A binder for this site has to cover a helical surface where leucine, isoleucine and valine lie among arginines, glutamates and a histidine. The chemical problem is to shield the nonpolar groups from water without leaving their charged neighbours buried and unpaired. The target is a ribosomal protein L7/L12 C-terminal domain-containing protein from Hymenobacter, and the design is a 76-residue minibinder. Every structure and binding outcome described here is computed rather than measured.

Target sequence: MKKLTFHSWETCKSQERFILLLCHLGGLRVARARVLIQHVLAQQPQTLELPDKVAAELRAQAEAIGIACAYE

Starting binder: MEEIFRRLEEALEEVSRARSLEELERLYEEQFRLYRFIMRLIRAGELSEEDIERIARALTQVVERIDETEDRLLAQ

Computed backbone of the complex, before any changes:
């Protein structure tokens, strides 16, 4: 298991892409993903605990859309 | 591209009329396969940013409907 923390979102054009990453890779329901995204947009870091391979894939795809994240 | 949106419209209807959690799980698995297919197209550079945004909104709508339908079925 890895703790993946989302720190900030540089100007990204699509919240829906982040929602989909959180739901399909992170296992969140859409409502929870929307709340998480609002915190990240408000520069309040959010952490998910995920299996190692899932965390690596989610991190890579989140960074590709401008989301700053790191392992804790 | 039109085929992706046709499939998403069909998925939305199928999810809305699902009558069991087993049917909904099967529909979610189909949606996950479609999501992975779309990710391959994005990695291959075959979709414009405009198309990606439209698809992402449509995919999100389906997933949100799945969440809503699950809640409805559990409340029965």
């Amino acid at each position: 298991m890895k703790k993946l923390t989302f720190h900030s979102w540089e100007t990204c054009k699509s919240q829906e892409r982040f929602i989909l990453l959180l739901c399909h890779l992170g296992g969140l329901r859409v409502a929870r993903a929307r709340v998480l995204i609002q915190h990240v947009l408000a520069q309040q870091p959010q952490t998910l605990e995920l299996p190692d391979k899932v965390a690596a894939e989610l991190r890579a795809q989140a960074e590709a859309i401008g989301i700053a994240c790191a392992y804790e | 591209m039109e085929e992706i949106f046709r499939r998403l419209e069909e998925a939305l209807e199928e999810v809305s009329r699902a009558r069991s959690l087993e049917e909904l799980e099967r529909l979610y698995e189909e949606q996950f396969r479609l999501y992975r297919f779309i990710m391959r197209l994005i990695r291959a550079g075959e979709l414009s940013e405009e198309d990606i945004e439209r698809i992402a909104r449509a995919l999100t709508q389906v997933v949100e409907r799945i969440d809503e339908t699950e809640d409805r079925l559990l409340a029965q």

From helix 2 of the binder, Tyr28, Phe32 and Tyr35 gather around the target's His24. Helix 3 runs past the target's Glu16, Arg17, Ile19 and Leu20 to Val30, and its acidic end meets the target's Arg29 and Arg34. Each variant is made from the best design so far, the incumbent, and compared with it. Swapped residues always belong to the binder, and the partners they touch to the target.

The first variant combines I52F, E64D and E70D in helix 3. Ile52 rests against Arg17, Glu64 touches Val30 and forms a salt bridge with Arg34, and Glu70 pairs with Arg29. The variant is a poorer predicted binder. Phe52 and Asp70 keep their partners, but Asp64 loses Arg34, plausibly because aspartate is one methylene shorter. That loss may contribute, although no swap is isolated.

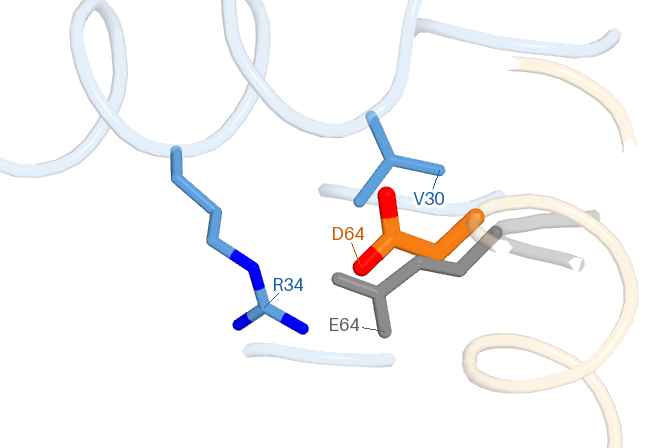
E64D beside Val30 and Arg34, with the old side chain gray, the new one orange and target residues blue. Each close-up shows one of several predicted models, with close polar atoms joined by dashes; some don't hold up in repeat predictions, and the text doesn't count them.

Y28L and Y35R replace two rings that lie against His24, while E49V and E64F replace the acids paired with Arg17 and Arg34. The predicted effect is strongly negative. No reliable binding pose emerges, so new contacts cannot be assigned. Giving up aromatic packing and charge pairing together may leave too little to orient the binder.

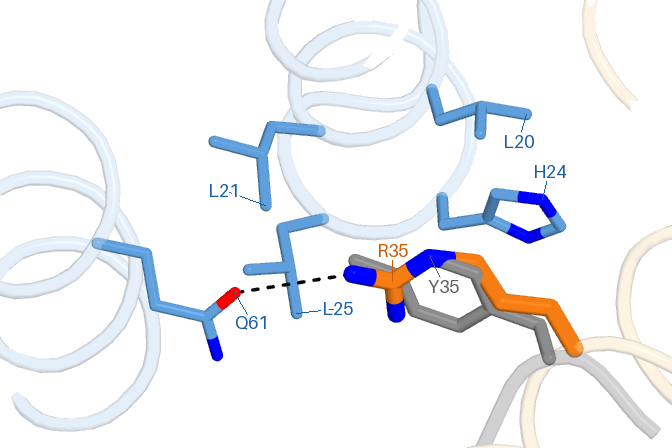
Y35R with the target's Leu20, Leu21, His24, Leu25 and Gln61.

Another variant carries R43P, T60D, E64Y and E70P. Arg43 grazes Gln61, Thr60 sits against Ile19, and the glutamates pair with Arg34 and Arg29. These swaps are predicted to be severely damaging, and the binder again cannot be placed with confidence. Prolines interrupt helical hydrogen bonding and a carboxylate suits Ile19 poorly, so several causes are plausible.

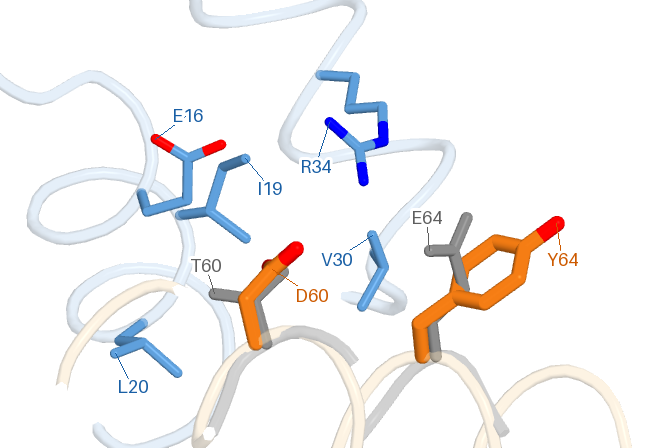
T60D and E64Y, laid onto the earlier design's pose, near the target's Ile19, Val30 and Arg34.

D67E lengthens an aspartate that forms a salt bridge with Arg29 and hydrogen-bonds to the backbone of Val30. The swap is predicted to be tolerated, with no clear change, and is not kept. Glu67 retains that hydrogen bond and trades the salt bridge for packing against Val30, changes that may roughly cancel.

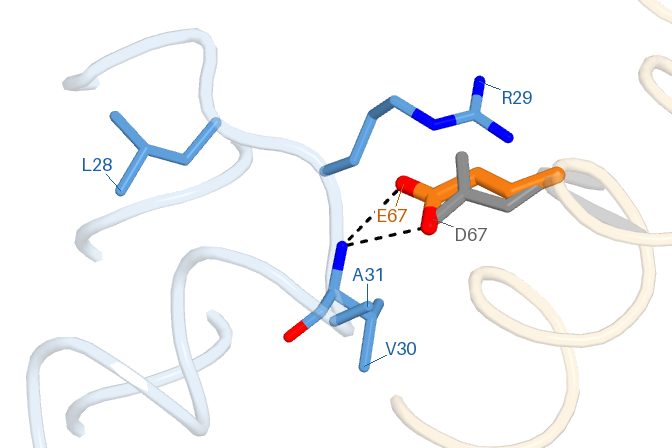
D67E beside the target's Leu28, Arg29, Val30 and Ala31.

In the middle of helix 3, T60V exchanges a hydroxyl for a methyl group on the residue touching Ile19. This is predicted to strengthen binding greatly, and the variant becomes the incumbent. Val60 contacts Glu16 and Leu20 as well as Ile19. Because threonine and valine have nearly the same shape, the gain probably comes from presenting a wholly nonpolar surface where burying a hydroxyl is costly.

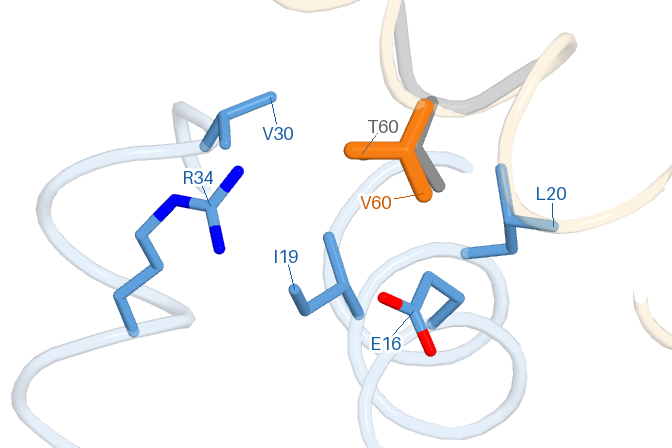
T60V among the target's Glu16, Ile19 and Leu20.

D67W puts an indole in place of the aspartate that lies against Arg29 and bonds to the Val30 backbone. The variant is predicted to bind far worse. Trp67 still touches Arg29 but makes none of the former hydrogen bonds, and the binder's Glu64 loses Arg34. This stretch of target backbone seems to need an acceptor, which the indole cannot supply.

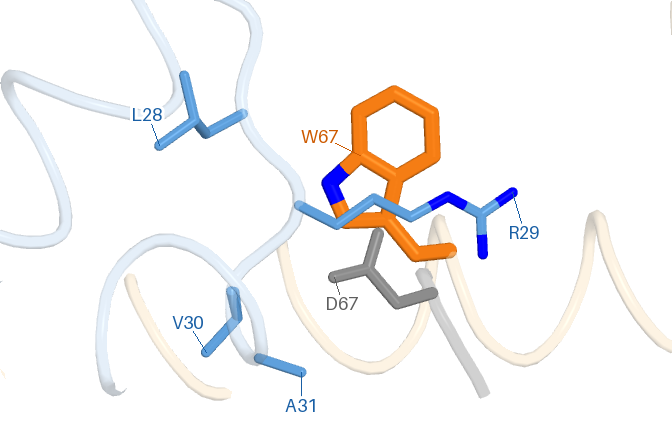
D67W next to the target's Arg29 and Val30.

Near the start of helix 3, I52N alters the residue leaning on Arg17. The predicted effect is negative. Asn52 has no persistent target contact, even though helix 2 gains some elsewhere. An amide is probably a poorer match than isoleucine for the hydrocarbon stem of arginine.

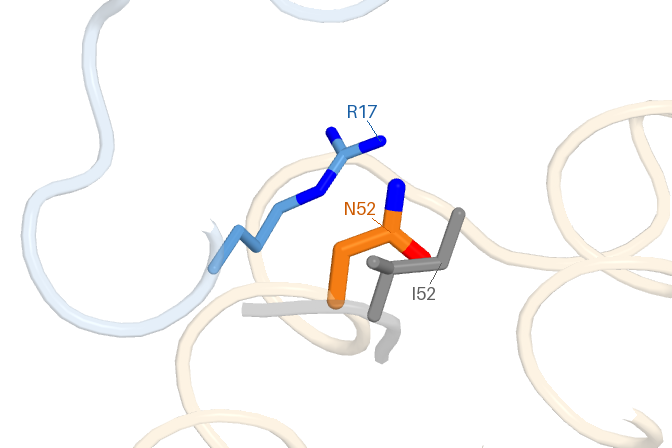
I52N and the target's Arg17.

D71N removes the charge from an aspartate paired with Arg29 while preserving its size. It is predicted to weaken binding. Asn71 only brushes Arg29, and the binder's Asp67 loses its backbone hydrogen bond with that residue. The charge at position 71 may help hold this end of the helix against the target's loop.

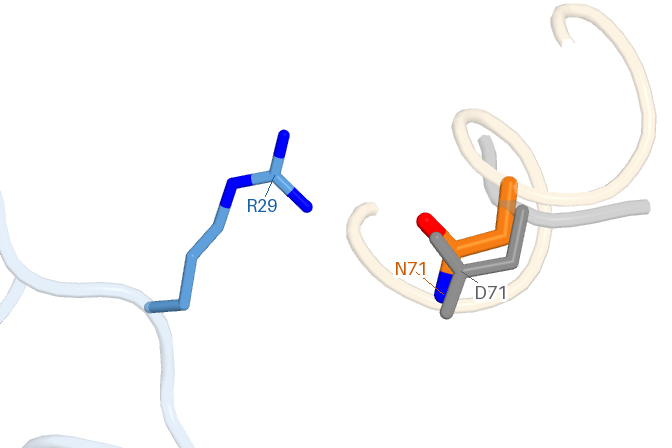
D71N and the target's Arg29.

I42W, E64M and D71W change a helix 2 residue that skims Arg17 and the acids paired with Arg34 and Arg29. The result is a poorer predicted binder. Trp42 remains marginal, Met64 keeps only Val30, and Trp71 finds no steady partner. New contacts along helix 2 apparently fail to repay the lost salt bridges.

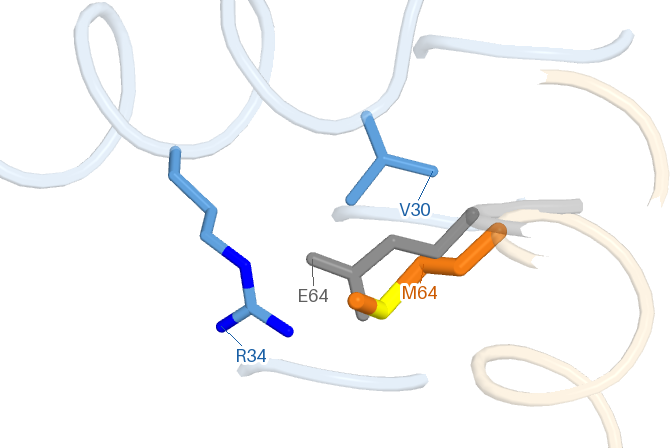
E64M with the target's Val30 and Arg34.

A56N, L59V and V63I reshape the centre of helix 3. Ala56 lightly touches Glu16, Arg17 and Leu20, Leu59 covers Leu20, and Val63 meets Cys23 and Val30. Together the swaps are predicted to weaken binding greatly. Asn56 and Val59 both contact Leu20 and Ile63 adds His24, while the binder's Ile52 loses Arg17. These contacts do not explain so large a decline, though an amide against leucine may be unfavorable.

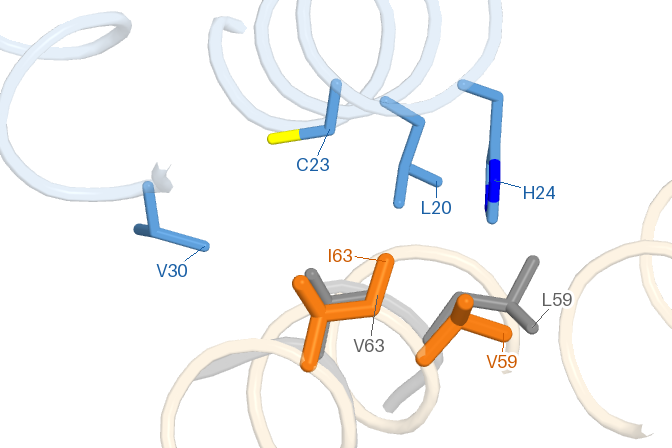
V63I and L59V facing the target's Leu20, Cys23, His24 and Val30.

E49R reverses the charge of a glutamate that pairs with Arg17. Predicted binding is essentially unchanged, and the incumbent stays. Arg49 makes no lasting target contact, which suggests that this peripheral salt bridge is worth little.

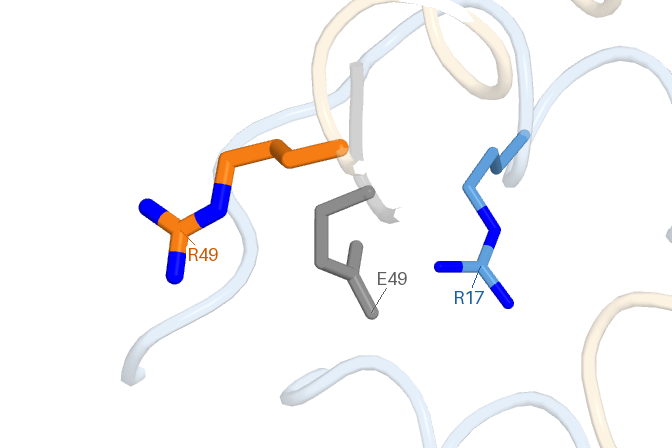
E49R and the target's Arg17.

F32Q and M39L in helix 2 come together with D67E. Phe32 lies against His24, Met39 grazes Gln61, and Asp67 engages Arg29 and the Val30 backbone. This variant is a better predicted binder, and all three swaps are carried forward. Gln32 and Leu39 keep the old partners, Glu67 adds packing against Val30 while still bonding to its backbone, and the binder's Arg36 gains a salt bridge with the target's Glu57. The credit cannot be assigned, particularly as D67E alone is neutral in the starting design.

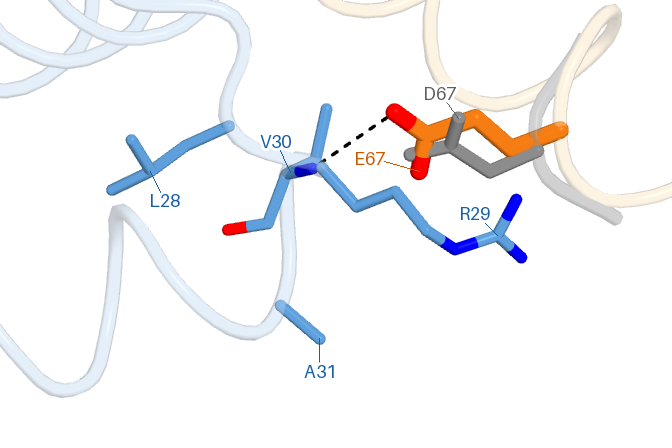
D67E with the target's Leu28, Arg29, Val30 and Ala31.

The next variant contains Q32M, Y35T, I42V and E64D. Gln32 touches His24, Tyr35 now spans Leu20, His24 and Leu25, Ile42 skims Arg17, and Glu64 pairs with Arg34. It is predicted to bind much worse. Met32 and Val42 keep their partners, but Thr35 reaches only His24 and Asp64 again loses Arg34. Uncovering the leucines and shortening the acid are both likely costs.

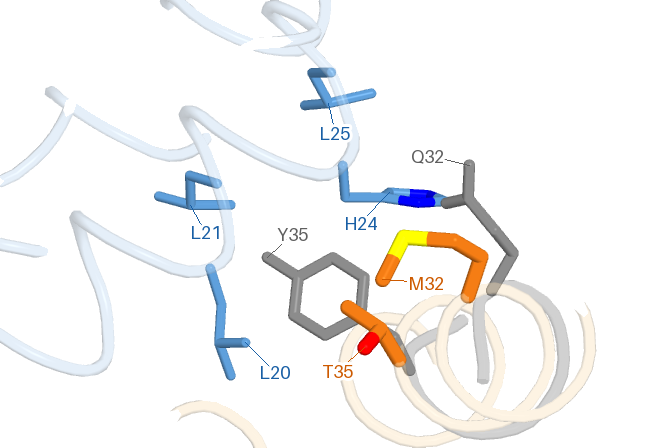
Y35T and Q32M beside the target's Leu20, Leu21, His24 and Leu25.

R36Y, L59M, V63Y and E64F replace the partners of the target's Glu57, Leu20, Val30 and Arg34, respectively. The combination is predicted to be highly damaging. Tyr36 and Tyr63 both hydrogen-bond to His24, Met59 keeps Leu20 and Phe64 touches Val30, but the salt bridges to Glu57 and Arg34 disappear. The binder's Tyr28 also loses its packing against His24, so the added rings may crowd an already occupied surface.

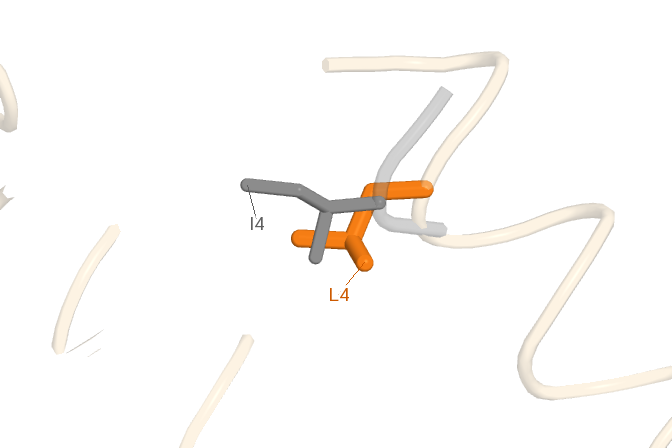
V63Y and E64F with the target's Leu20, Cys23, His24, Val30 and Arg34.

Y35V, L59Y and E67I change the ring over Leu20, His24 and Leu25, the leucine on Leu20, and the glutamate bonded to the Val30 backbone. Their predicted effect is large and negative. Val35 misses Leu25, Ile67 keeps only Arg29, and Tyr59 extends to Cys23 while the binder's Val60 loses Leu20. Disturbed central packing and the missing acceptor could each contribute.

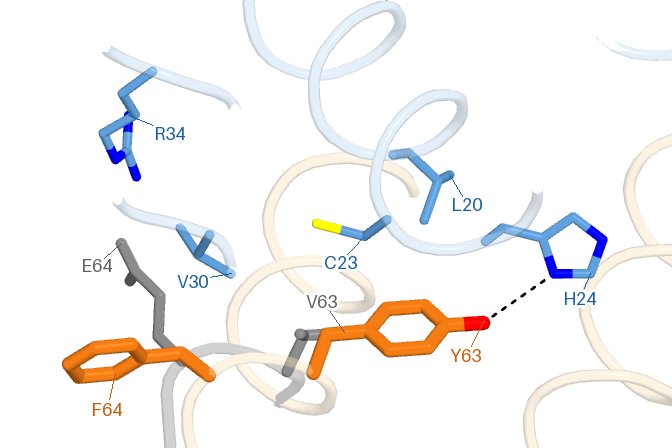
Y35V and L59Y near the target's Leu20, Cys23, His24 and Leu25.

I4L lies in helix 1, where Ile4 has no regular contact with the target. The swap is predicted to be neutral and is not retained. Leu4 likewise stays out of the interface, which probably accounts for the lack of change.

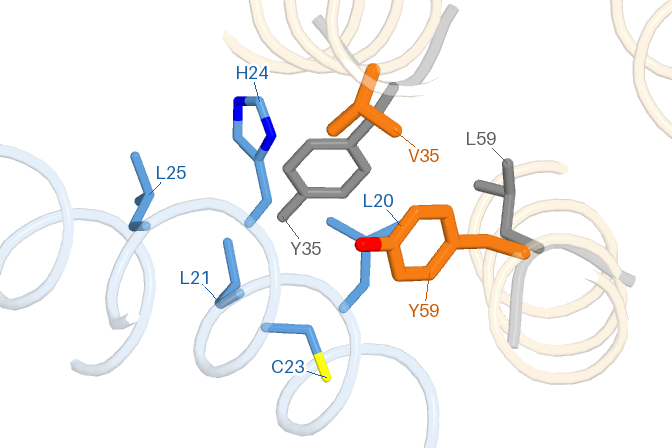
I4L, with no target residue close enough to be drawn.

Y35F, I38W, E53M and R57K involve both contacting helices. Tyr35 covers Leu20, His24 and Leu25, and Ile38 has no steady partner. Glu53 hydrogen-bonds to Ser14 but sits near the like-charged Glu16, against which Arg57 rests. The set is predicted to be advantageous and gives the new incumbent. Phe35 adds Leu21, Trp38 reaches Arg17 and Leu20, Met53 only grazes Ser14, and Lys57 forms a salt bridge with Glu16, while the binder's Glu49 loses Arg17. Wider nonpolar coverage and better charge matching are plausible reasons, but their shares are unknown.

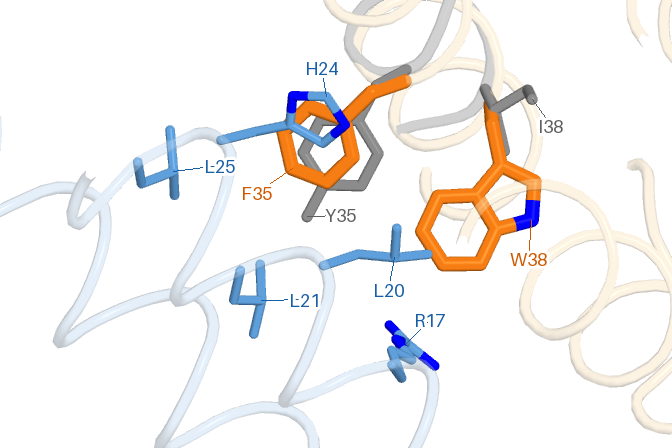
Y35F and I38W with the target's Arg17, Leu20, Leu21, His24 and Leu25.

I52D introduces an acid where Ile52 now makes only glancing contact with Arg17. The variant is predicted to bind worse. Asp52 does form a salt bridge with Arg17, but the binder's Lys57 loses its own with Glu16, and the binder's Ala56 no longer rests on that glutamate. The new pair may shift the helix at the expense of its neighbours.

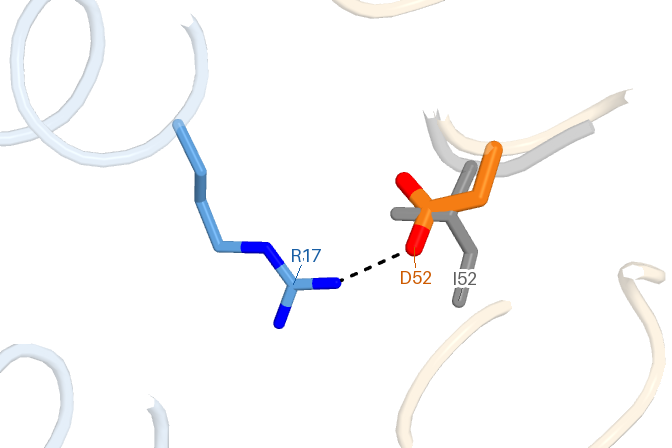
I52D and the target's Arg17.

E67W replaces the glutamate that lies against Arg29 and Val30 and accepts a hydrogen bond from the Val30 backbone. It is predicted to weaken binding. Trp67 retains only Arg29, and the binder's Tyr28 loses a hydrogen bond to His24. As with D67W, the missing acceptor is the likely cause.

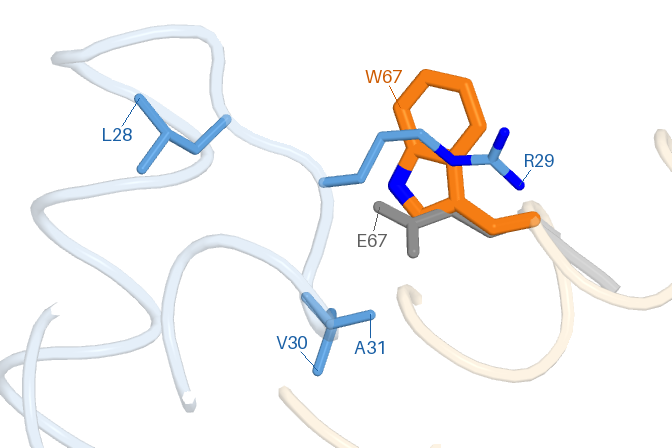
E67W beside the target's Arg29 and Val30.

The best design overall carries T60V, then F32Q, M39L and D67E, then Y35F, I38W, E53M and R57K. It is a far better predicted binder than the starting design, and its interface is modelled with confidence.

Final binder: MEEIFRRLEEALEEVSRARSLEELERLYEEQQRLFRFWLRLIRAGELSEEDIMRIAKALVQVVERIEETEDRLLAQ

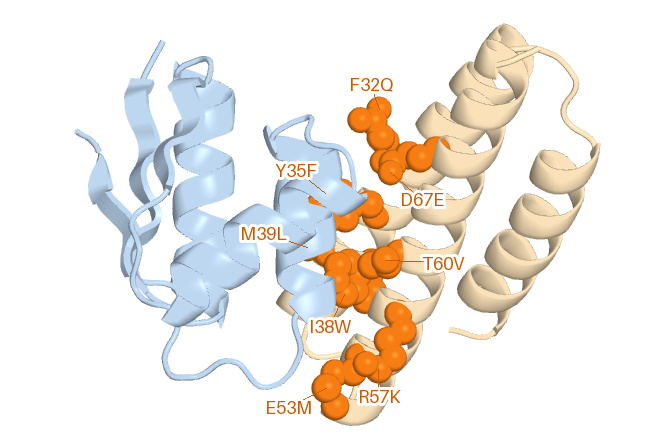
The whole final complex, with the target pale blue, the binder pale orange and side chains that differ from the start as orange spheres.

The predictions favor a nonpolar centre over the target's Ile19, Leu20, Leu21 and Leu25. The clearest evidence is for valine at binder position 60. Around it, the favored design has aromatic rings at 35 and 38, leucine at 59 and small side chains at 56 and 63, with its Tyr28 and Gln32 against the target's His24, although these preferences rest on combined swaps.

Toward the edges, the predictions favor a carboxylate at 67 for the target's Val30 backbone and an acid at 71 for its Arg29. Less directly, they support a glutamate at 64, long enough to reach the target's Arg34, and basic residues at 36 and 57 facing its Glu57 and Glu16. Isoleucine fares best among the residues tried at 52, whereas the salt bridge from 49 appears dispensable. The predictions disfavor tryptophan at 67 and polar residues at 52, even one that gains a salt bridge, along with combinations that shrink the ring at 35, put tyrosine at 59 or 63, or place proline within the contacting helices.